# Recognition of L-fucose mutarotase by an antibody Fv

The target is a bacterial L-fucose mutarotase: MLKMQLIHPTILGVLGGAGHHSKVLIADGNYPASSKIGPQAELLHLNLMPGLVTCNQVLQALISAVPLEAVNTMMYETTGPYALTEDPPVWDEYRQSMQDGGLEIGLEPIEKWAFYEAVATPDHVLTIQTADQQRFANILLTIGVRMD

The starting binder, its heavy and light chains each numbered sequentially: VH: EVQLQESGPSLVKPSQTLSLTCSVTGDSVSTKFWSWIRKFPGNKLEYMGYILLDGHTGYHPSLKSRISITRDTSKNQYYLQLNSVTTEDTATYYCASQQRRVWGAGTTVTVSS VL: DIVLTQSPATLSVTPGDSVSLSCRASQSVESSLHWYQQKSHESPRLLIKYAVLRQSGIPSRFSGSGSGTDFTLSINSVETEDFGMYFCQQSDQPPFTFGGGTKLEIK

Computed backbone of the complex, before any changes:
């Protein structure tokens, strides 16, 4: 048994081959992962049943394993039937997990088009599909440089 | 608080290359999204293109054959290069933060012989 | 390209009047529509982002409404510092585009 929080063998294998600027998507239950995926990215399903696993659990595991230079969420709709009047509550959970993991970068929402464009590039190496039922819970990670 | 400042020539001859620099303070060029926008005489605004945090770019289709947006993270700057300019490229050029929607002061470039 | 049509082109008003500026998109941009003010010799200033969210530091007399193709910027009781150009901009999909502007001027 590995002694770190990330023990999933497929995720470890993909991350072992990843480098600076590689992108990892943690997809919530509503994300269209089969049609929004980079040409060289692997799609891994961790969606066992509704709510298991969550995007934040995956985030915590990945923070323990790789250096991150960006953590992005997708900007939510402000009008229409799916509109929110304030930030999704789950984003505060991400900020807490990032702080607990010692990250010096902040959570940054980006526009939907930029999110989809980033996951369409060859730098996108992995999508982890979760069953997280929280709206706008998607997280895009950019791998940084290990400085130790 | 992010601040952006454009610099470069105010006059460029037709067929030459226009090169502009955006100096950024208060934020990091390497972790955010940045853009170039221009305003023509007559108040028409055109979004020219952007550079993402990982260096990938997107350009307006009408400019794609002659535009380049690059960056230098060590200087916290990003750049516009527009090749083969004509008098129709006379405009005020702005750099802008895409995520914060904050613009620089602008620099006016005249293309004439 | 998504065309944004602003109307009216010019709006002449007296300080204290309330006004509405229109921006119509040629196809849906959902809520990815932003409003800027530009005064003479200044860079554009963001007023409203994502159709309805007022930017920090912008007076409450400015408000935005609409979604999809039809958007409105409202100014309740125009003040003398409000005169200038107003532009809408869409960020739903590249190439991003601006409206032609509405000039708000003193009557």
């Amino acid at each position: 048994m590995l002694k770190m929080q990330l023990i999933h063998p497929t995720i470890l294998g993909v991350l072992g081959g990843a480098g600076h600027h590689s992108k990892v998507l943690i997809a919530d239950g509503n994300y269209p992962a089969s049609s929004k995926i980079g040409p060289q990215a692997e799609l891994l399903h961790l969606n066992l049943m509704p709510g298991l696993v969550t995007c934040n659990q995956v985030l915590q595991a990945l923070i323990s394993a790789v250096p991150l230079e960006a953590v992005n969420t997708m900007m939510y709709e402000t009008t229409g039937p799916y509109a929110l009047t304030e930030d999704p509550p789950v984003w505060d959970e991400y900020r807490q997990s990032m702080q607990d993991g010692g990250l010096e970068i902040g959570l940054e929402p980006i526009e939907k088009w930029a999110f989809y464009e980033a996951v369409a590039t060859p730098d996108h190496v992995l999508t982890i599909q979760t069953a997280d039922q929280q709206r706008f819970a998607n997280i895009l990670l950019t791998i940084g440089v290990r400085m130790d | 608080e992010v601040q952006l400042q454009e610099s470069g020539p105010s006059l460029v001859k037709p067929s030459q290359t226009l090169s502009l620099t955006c100096s950024v303070t208060g934020d990091s060029v390497s972790t955010k999204f940045w853009s170039w926008i221009r305003k023509f005489p007559g108040n028409k605004l055109e979004y020219m293109g952007y550079i993402l945090l990982d260096g990938h770019t997107g350009y307006h289709p009408s400019l794609k054959s002659r535009i380049s947006i690059t960056r230098d993270t060590s200087k916290n700057q990003y750049y516009l290069q527009l090749n083969s300019v004509t008098t129709e490229d006379t405009a005020t050029y702005y750099c802008a933060s895409q995520q914060r929607r904050v613009w620089g002061a602008g620099t006016t470039v005249t293309v004439s012989s | 390209d998504i065309v944004l049509t602003q109307s009216p082109a010019t709006l002449s008003v007296t300080p204290g009047d309330s006004v509405s500026l229109s921006c119509r998109a040629s196809q849906s941009v959902e809520s990815s529509l932003h409003w800027y003010q530009q005064k003479s010799h200044e860079s554009p200033r963001l007023l409203i982002k994502y159709a309805v969210l007022r930017q920090s530091g912008i007076p409450s007399r400015f408000s935005g409404s609409g979604s999809g193709t039809d958007f409105t910027l409202s100014i309740n009781s125009v003040e003398t510092e409000d005169f200038g150009m107003y532009f809408c901009q869409q960020s739903d999909q590249p190439p991003f585009t601006f409206g032609g502007g509405t000039k708000l001027e003193i009557k």

Every structure and effect on binding here is a computed prediction, presumably reasonable but never measured.

## The heavy and light loops around the site

The first mutant is heavy Y50N + heavy L53S + light S31T. What it does, basically, is cut predicted binding sharply, so the starting design remains the running best. Originally, heavy Y50 lies against target W113 and hydrogen-bonds to E117, heavy L53 rests on target T142, and light S31 hydrogen-bonds to target T78. The mutant cannot be placed reliably, so the loss of these contacts is only a possible cause.

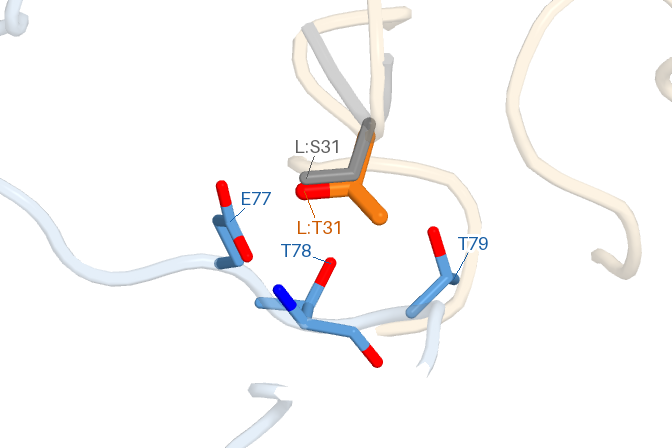
Light S31T, laid onto the earlier pose near target E77, T78 and T79, with the old side chain gray, the new one orange and target residues blue. Here and below, any dashes link polar atoms that lie close in one sampled model; the text goes by what most predictions agree on, which may be fewer bonds.

With heavy D54W + light E30H + light Y50E, the binder's predicted hold loosens greatly, and the substitutions are dropped. They remove two salt bridges, heavy D54 to target K23 and light E30 to target K112, along with the light Y50 ring that covers target M75 and T78. No dependable structure emerges to show which change matters most.

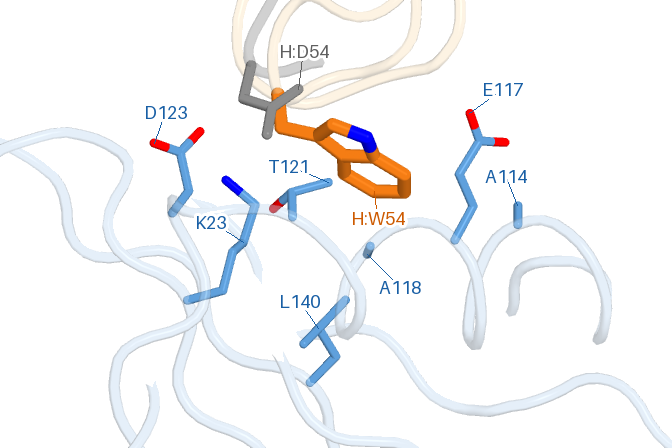
Heavy D54W, with target K23, E117, A118 and D123.

Against the target, the heavy T31I + heavy R101P variant is predicted to perform far worse than the running best, and is discarded. Heavy T31 only grazes target E69, but heavy R101 forms a salt bridge with target E111. Proline cannot replace that charge and may distort CDR-H3, though the modelled complex is too uncertain to tell.

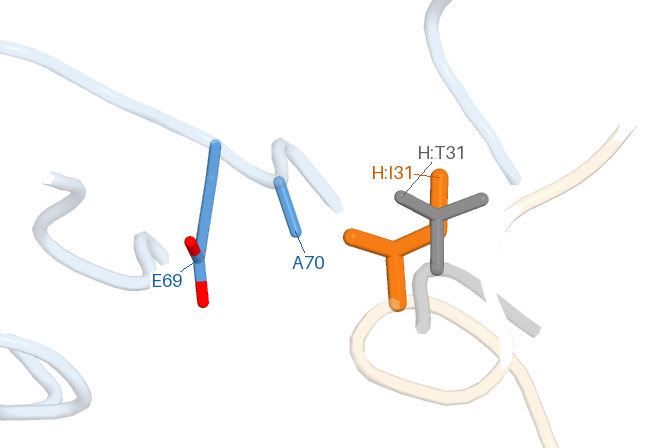
Heavy T31I, with target E69 and A70.

## Heavy CDR-H2 and target K23

What heavy S30A + heavy L53F + heavy D54G does is boost predicted binding, and this mutant becomes the running best. Heavy position 30 has no consistent contact before or after. Where leucine meets target T142, heavy F53 spreads across target K23, I110, A118 and L140. Heavy G54 gives up the salt bridge to target K23 but also removes a negative charge from beside target D123. Heavy L52 gains contact with target W113 and E117, while light Y50 loses its hydrogen bond to target E111. Wider contact and reduced repulsion may both contribute.

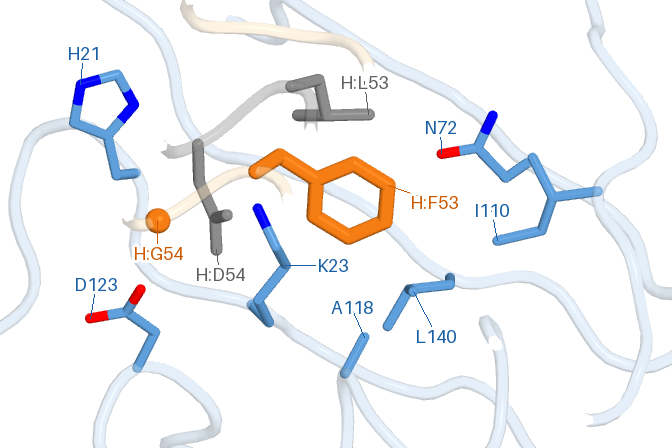
Heavy L53F + heavy D54G, with target K23, I110, A118, D123 and L140.

## The light loops, target T78 and W113, and their heavy-chain partners

With light A51T + light D92V + light F96L, the modelled hold tightens, and all three substitutions join the running best. Light T51 settles against target T79, which alanine only brushes. Light L96 keeps the contact with target W113, and light V92 stays at its fringe. Elsewhere, hydrogen bonds appear from heavy Y50 to target E117 and from the light S91 backbone to target W113, while some packing is lost. No single substitution can claim the gain.

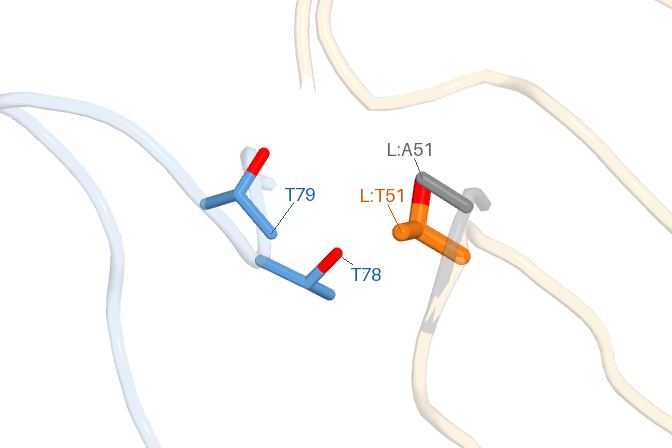
Light A51T, with target T78 and T79.

The heavy R100Y + light T51V + light V52E variant is expected to perform worse than the running best, and is not kept. Heavy Y100 exchanges a salt bridge with target E108 for a hydrogen bond. Light V51 still rests on target T79, and light E52 remains peripheral. Removing positive charge and adding negative charge plausibly suits this glutamate-rich site poorly.

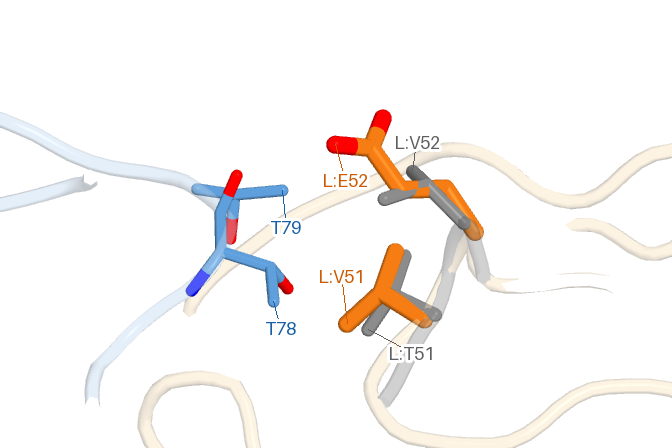
Light T51V + light V52E, with target T78 and T79.

The basic effect of heavy F53L + heavy G54N + light L53F is a large fall in predicted binding, so the running best stands. Heavy L53 retains target K23 but lets go of I110 and A118. Heavy N54 hydrogen-bonds to the target backbone at E117 and A118, and light F53 reaches target Y76 as well as T78. Meanwhile, heavy Q98 loses its hydrogen bond to target E111, and light E30 its salt bridge to target K112. The new contacts may come at the cost of the overall fit.

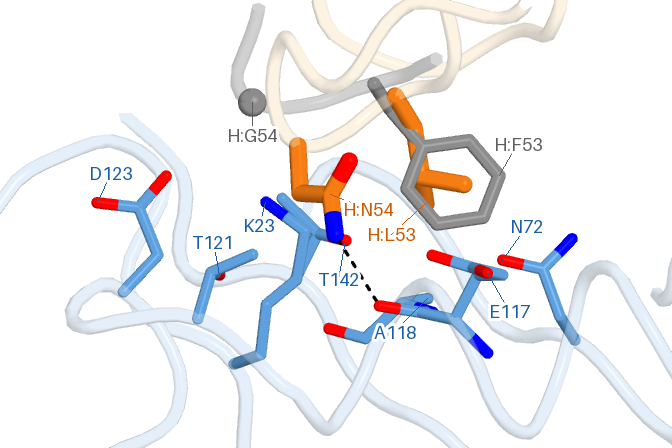
Heavy F53L + heavy G54N, with target K23, E117, A118 and T121.

With light T51S + light L53Y, the computed hold becomes far looser, and neither substitution is retained. Light T51 and L53 normally lie against target T79 and T78, respectively. Serine lacks a methyl group and tyrosine adds bulk, either of which might spoil that fit, but there is no trustworthy pose to confirm it.

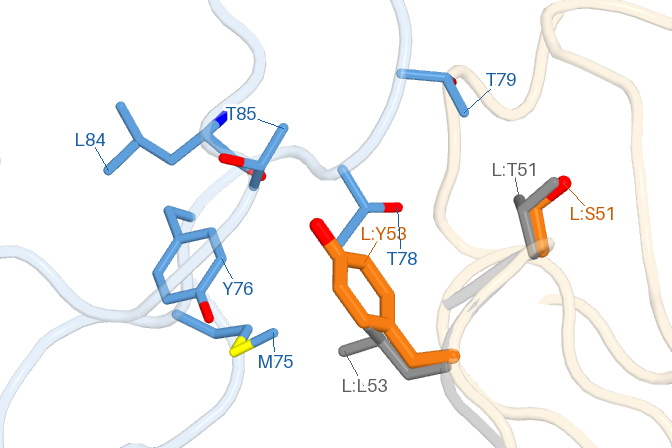
Light L53Y + light T51S, laid onto the earlier pose near target M75, Y76, T78 and T79.

The light E30Q + light S91H variant performs far worse than the running best in the prediction, and is set aside. Light Q30 escapes repulsion from target E77 but forfeits the salt bridge to K112. Light H91 preserves serine's hydrogen bonds and presses against target E111, which gains a hydrogen bond from light Y50 and loses the one from heavy Q98. Either the missing charge pair or this exchange of partners could be responsible.

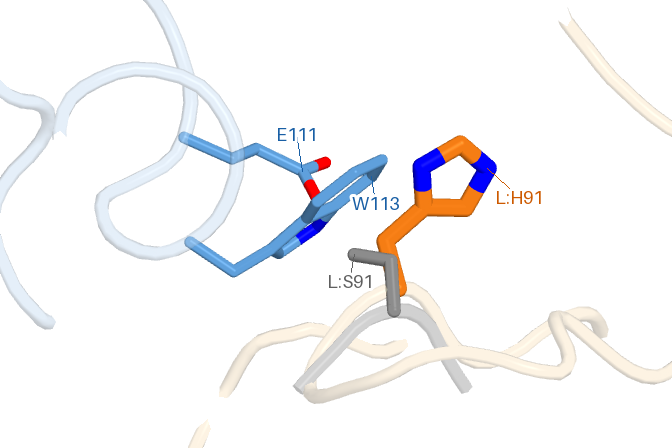
Light S91H, with target E111 and W113.

## Light CDR-L1, heavy CDR-H2 and neighbouring loops

What heavy A30S + heavy L52T + light S31R does is severely reduce expected binding, and it goes no further. Heavy A30 hardly meets the target, while heavy L52 leans on target E117. Light S31 hydrogen-bonds to both the backbone and side chain of target T78, an arrangement probably too tight for arginine. The mutant's own contacts cannot be established.

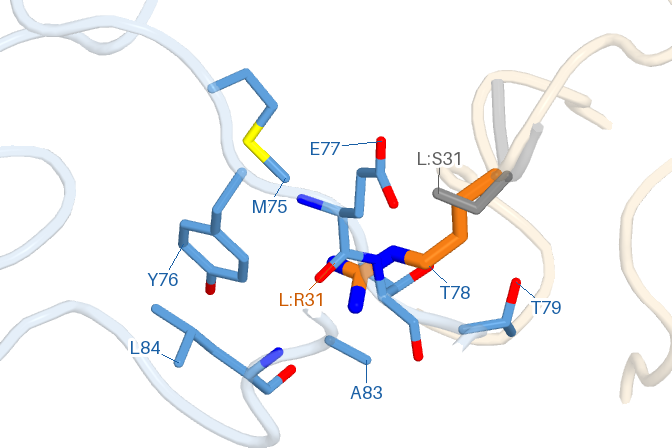
Light S31R, laid onto the earlier pose near target Y76, E77, T78 and T79.

With heavy G54N + light P94V, the predicted hold weakens greatly, and both are rejected. Heavy N54 adds a hydrogen bond to target T121 and closer contact with D123. Light V94 meets target W113 as proline does, but the light S91 backbone loses its hydrogen bond to that tryptophan. These contacts do not readily explain so large a loss.

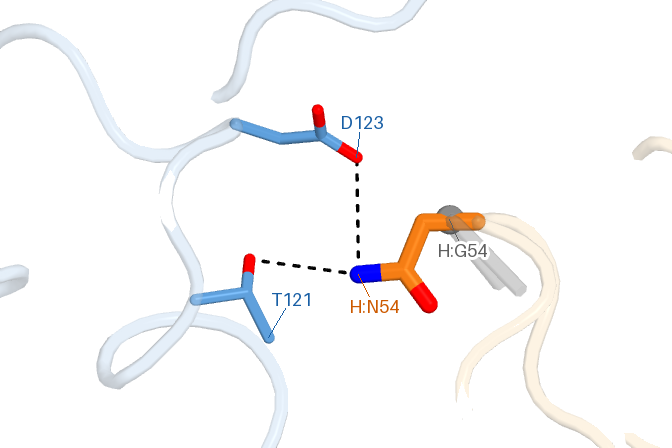
Heavy G54N, with target T121 and D123.

The light S31I + light L53T + light P94K variant is computed to fare far worse than the running best, which is unchanged. Light I31 has no hydroxyl to offer target T78, light T53 presents less nonpolar surface than leucine, and light K94 puts a charge where proline meets target W113. Without a reliable structure, all three remain suspects.

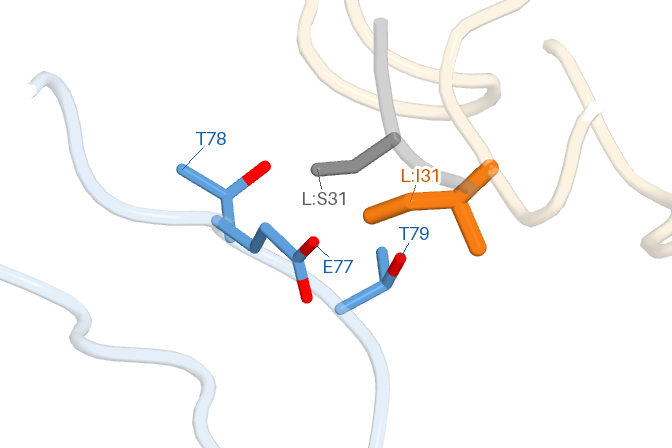
Light S31I, with target E77, T78 and T79.

In essence, light S31H + light L53M lowers predicted binding steeply, and is not carried forward. Light H31 touches target E77 and T79 but makes neither of serine's hydrogen bonds to T78. Light M53 keeps target T78 and adds M75. Target E111 again switches from heavy Q98 to light Y50. The new packing seems a poor substitute for the lost hydrogen bonds.

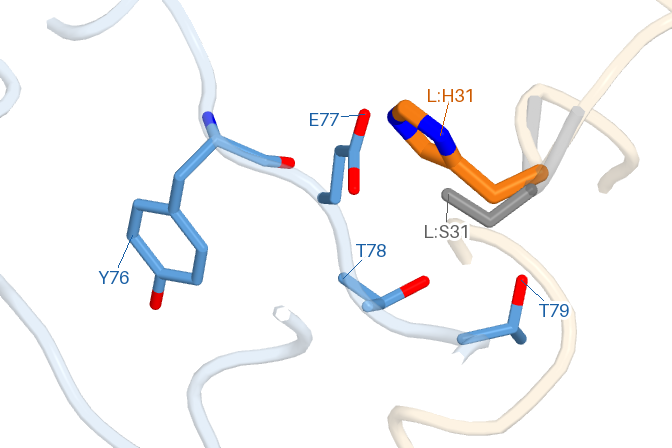
Light S31H, with target Y76, E77, T78 and T79.

## Charged and aromatic residues across both chains

With heavy H56D + heavy Q98K + light Y50L, the modelled hold slackens drastically, and the mutant is dropped. In the running best, heavy H56 rests on target T121, heavy Q98 hydrogen-bonds to target E111, and light Y50 covers target M75 and T78. Three patches change together, and no credible pose is available to separate their effects.

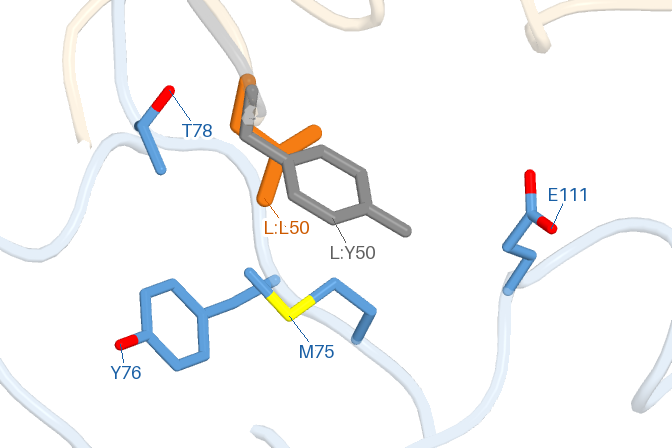
Light Y50L, laid onto the earlier pose near target M75, Y76, T78 and E111.

The heavy F53D + light V92F variant is predicted to perform better than the running best, and replaces it. Heavy D53 trades the ring's broad packing for a salt bridge with target K23. Lysine offers both a nonpolar stem and a charged tip, which may explain why such different partners are accepted. Light F92, like valine, only skims target W113. Heavy H56 gains contact with target P122, and heavy Q98 with target W113. The salt bridge is an attractive explanation, but neither substitution is tested alone.

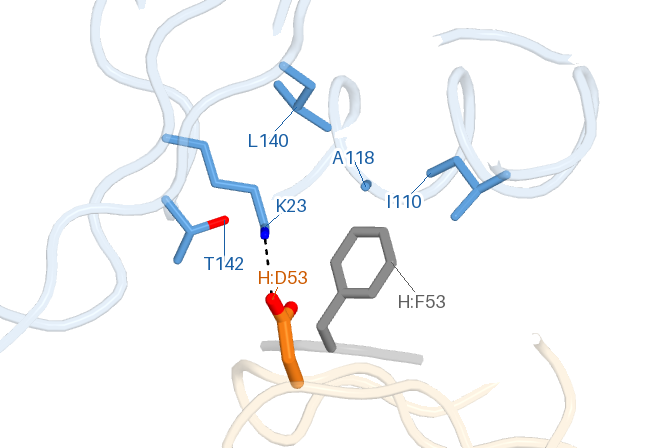
Heavy F53D, with target K23, I110, A118, L140 and T142.

What heavy Y50R + heavy R100K + light Y50G does is reduce predicted binding, so it is not adopted. Heavy R50 stays against target W113 and forms a salt bridge with E117. However, heavy K100 no longer engages target E108, light G50 keeps only its backbone hydrogen bond to target T78, and heavy Q98 loses its bond to target E111. These losses probably outweigh the new charge pair.

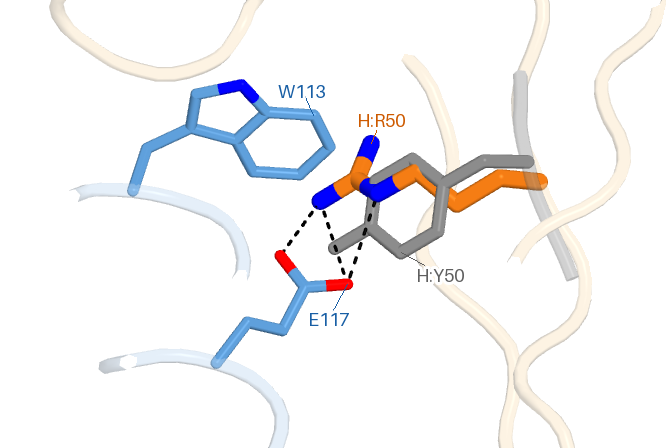
Heavy Y50R, with target W113 and E117.

## The interface as a whole

The best design overall carries heavy S30A + heavy L53D + heavy D54G + light A51T + light D92F + light F96L. Its interface is confidently modelled, and it is predicted to bind far better than the start.

Its sequence is: VH: EVQLQESGPSLVKPSQTLSLTCSVTGDSVATKFWSWIRKFPGNKLEYMGYILDGGHTGYHPSLKSRISITRDTSKNQYYLQLNSVTTEDTATYYCASQQRRVWGAGTTVTVSS VL: DIVLTQSPATLSVTPGDSVSLSCRASQSVESSLHWYQQKSHESPRLLIKYTVLRQSGIPSRFSGSGSGTDFTLSINSVETEDFGMYFCQQSFQPPLTFGGGTKLEIK

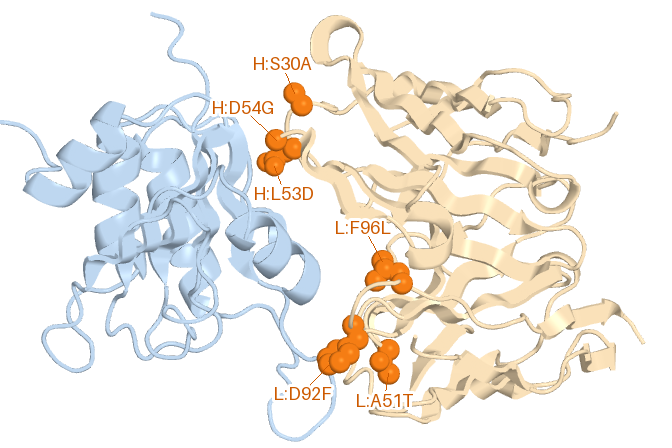
The whole final complex, with the target pale blue, the binder pale orange and side chains that differ from the start as orange spheres.

The predictions favor matched partners for the target's charges: heavy R100 for E108, heavy R101 for E111, heavy D53 for K23 and light E30 for K112. Target E111 also takes hydrogen bonds from light S91 and heavy Q98, and every mutant seen to lose the latter fares worse. Aromatic and aliphatic side chains suit the target's helix, with heavy Y50, light P94 and light L96 around W113, and heavy F33 on target A114 and nearby I110.

Along the target loop from M75 to T79, the favored set is a small hydroxyl side chain at light S31, a ring at light Y50, threonine at light 51 and leucine at light 53. At heavy 54, glycine is preferred.

The predictions discourage enlarging light S31 or heavy G54, replacing light Y50 or L53, and removing the heavy CDR-H3 arginines. Because every mutant combines substitutions, these preferences are inferred from recurring patterns. Together they favor preserving the hydrogen bonds to target T78 and E111 over simply adding contacts.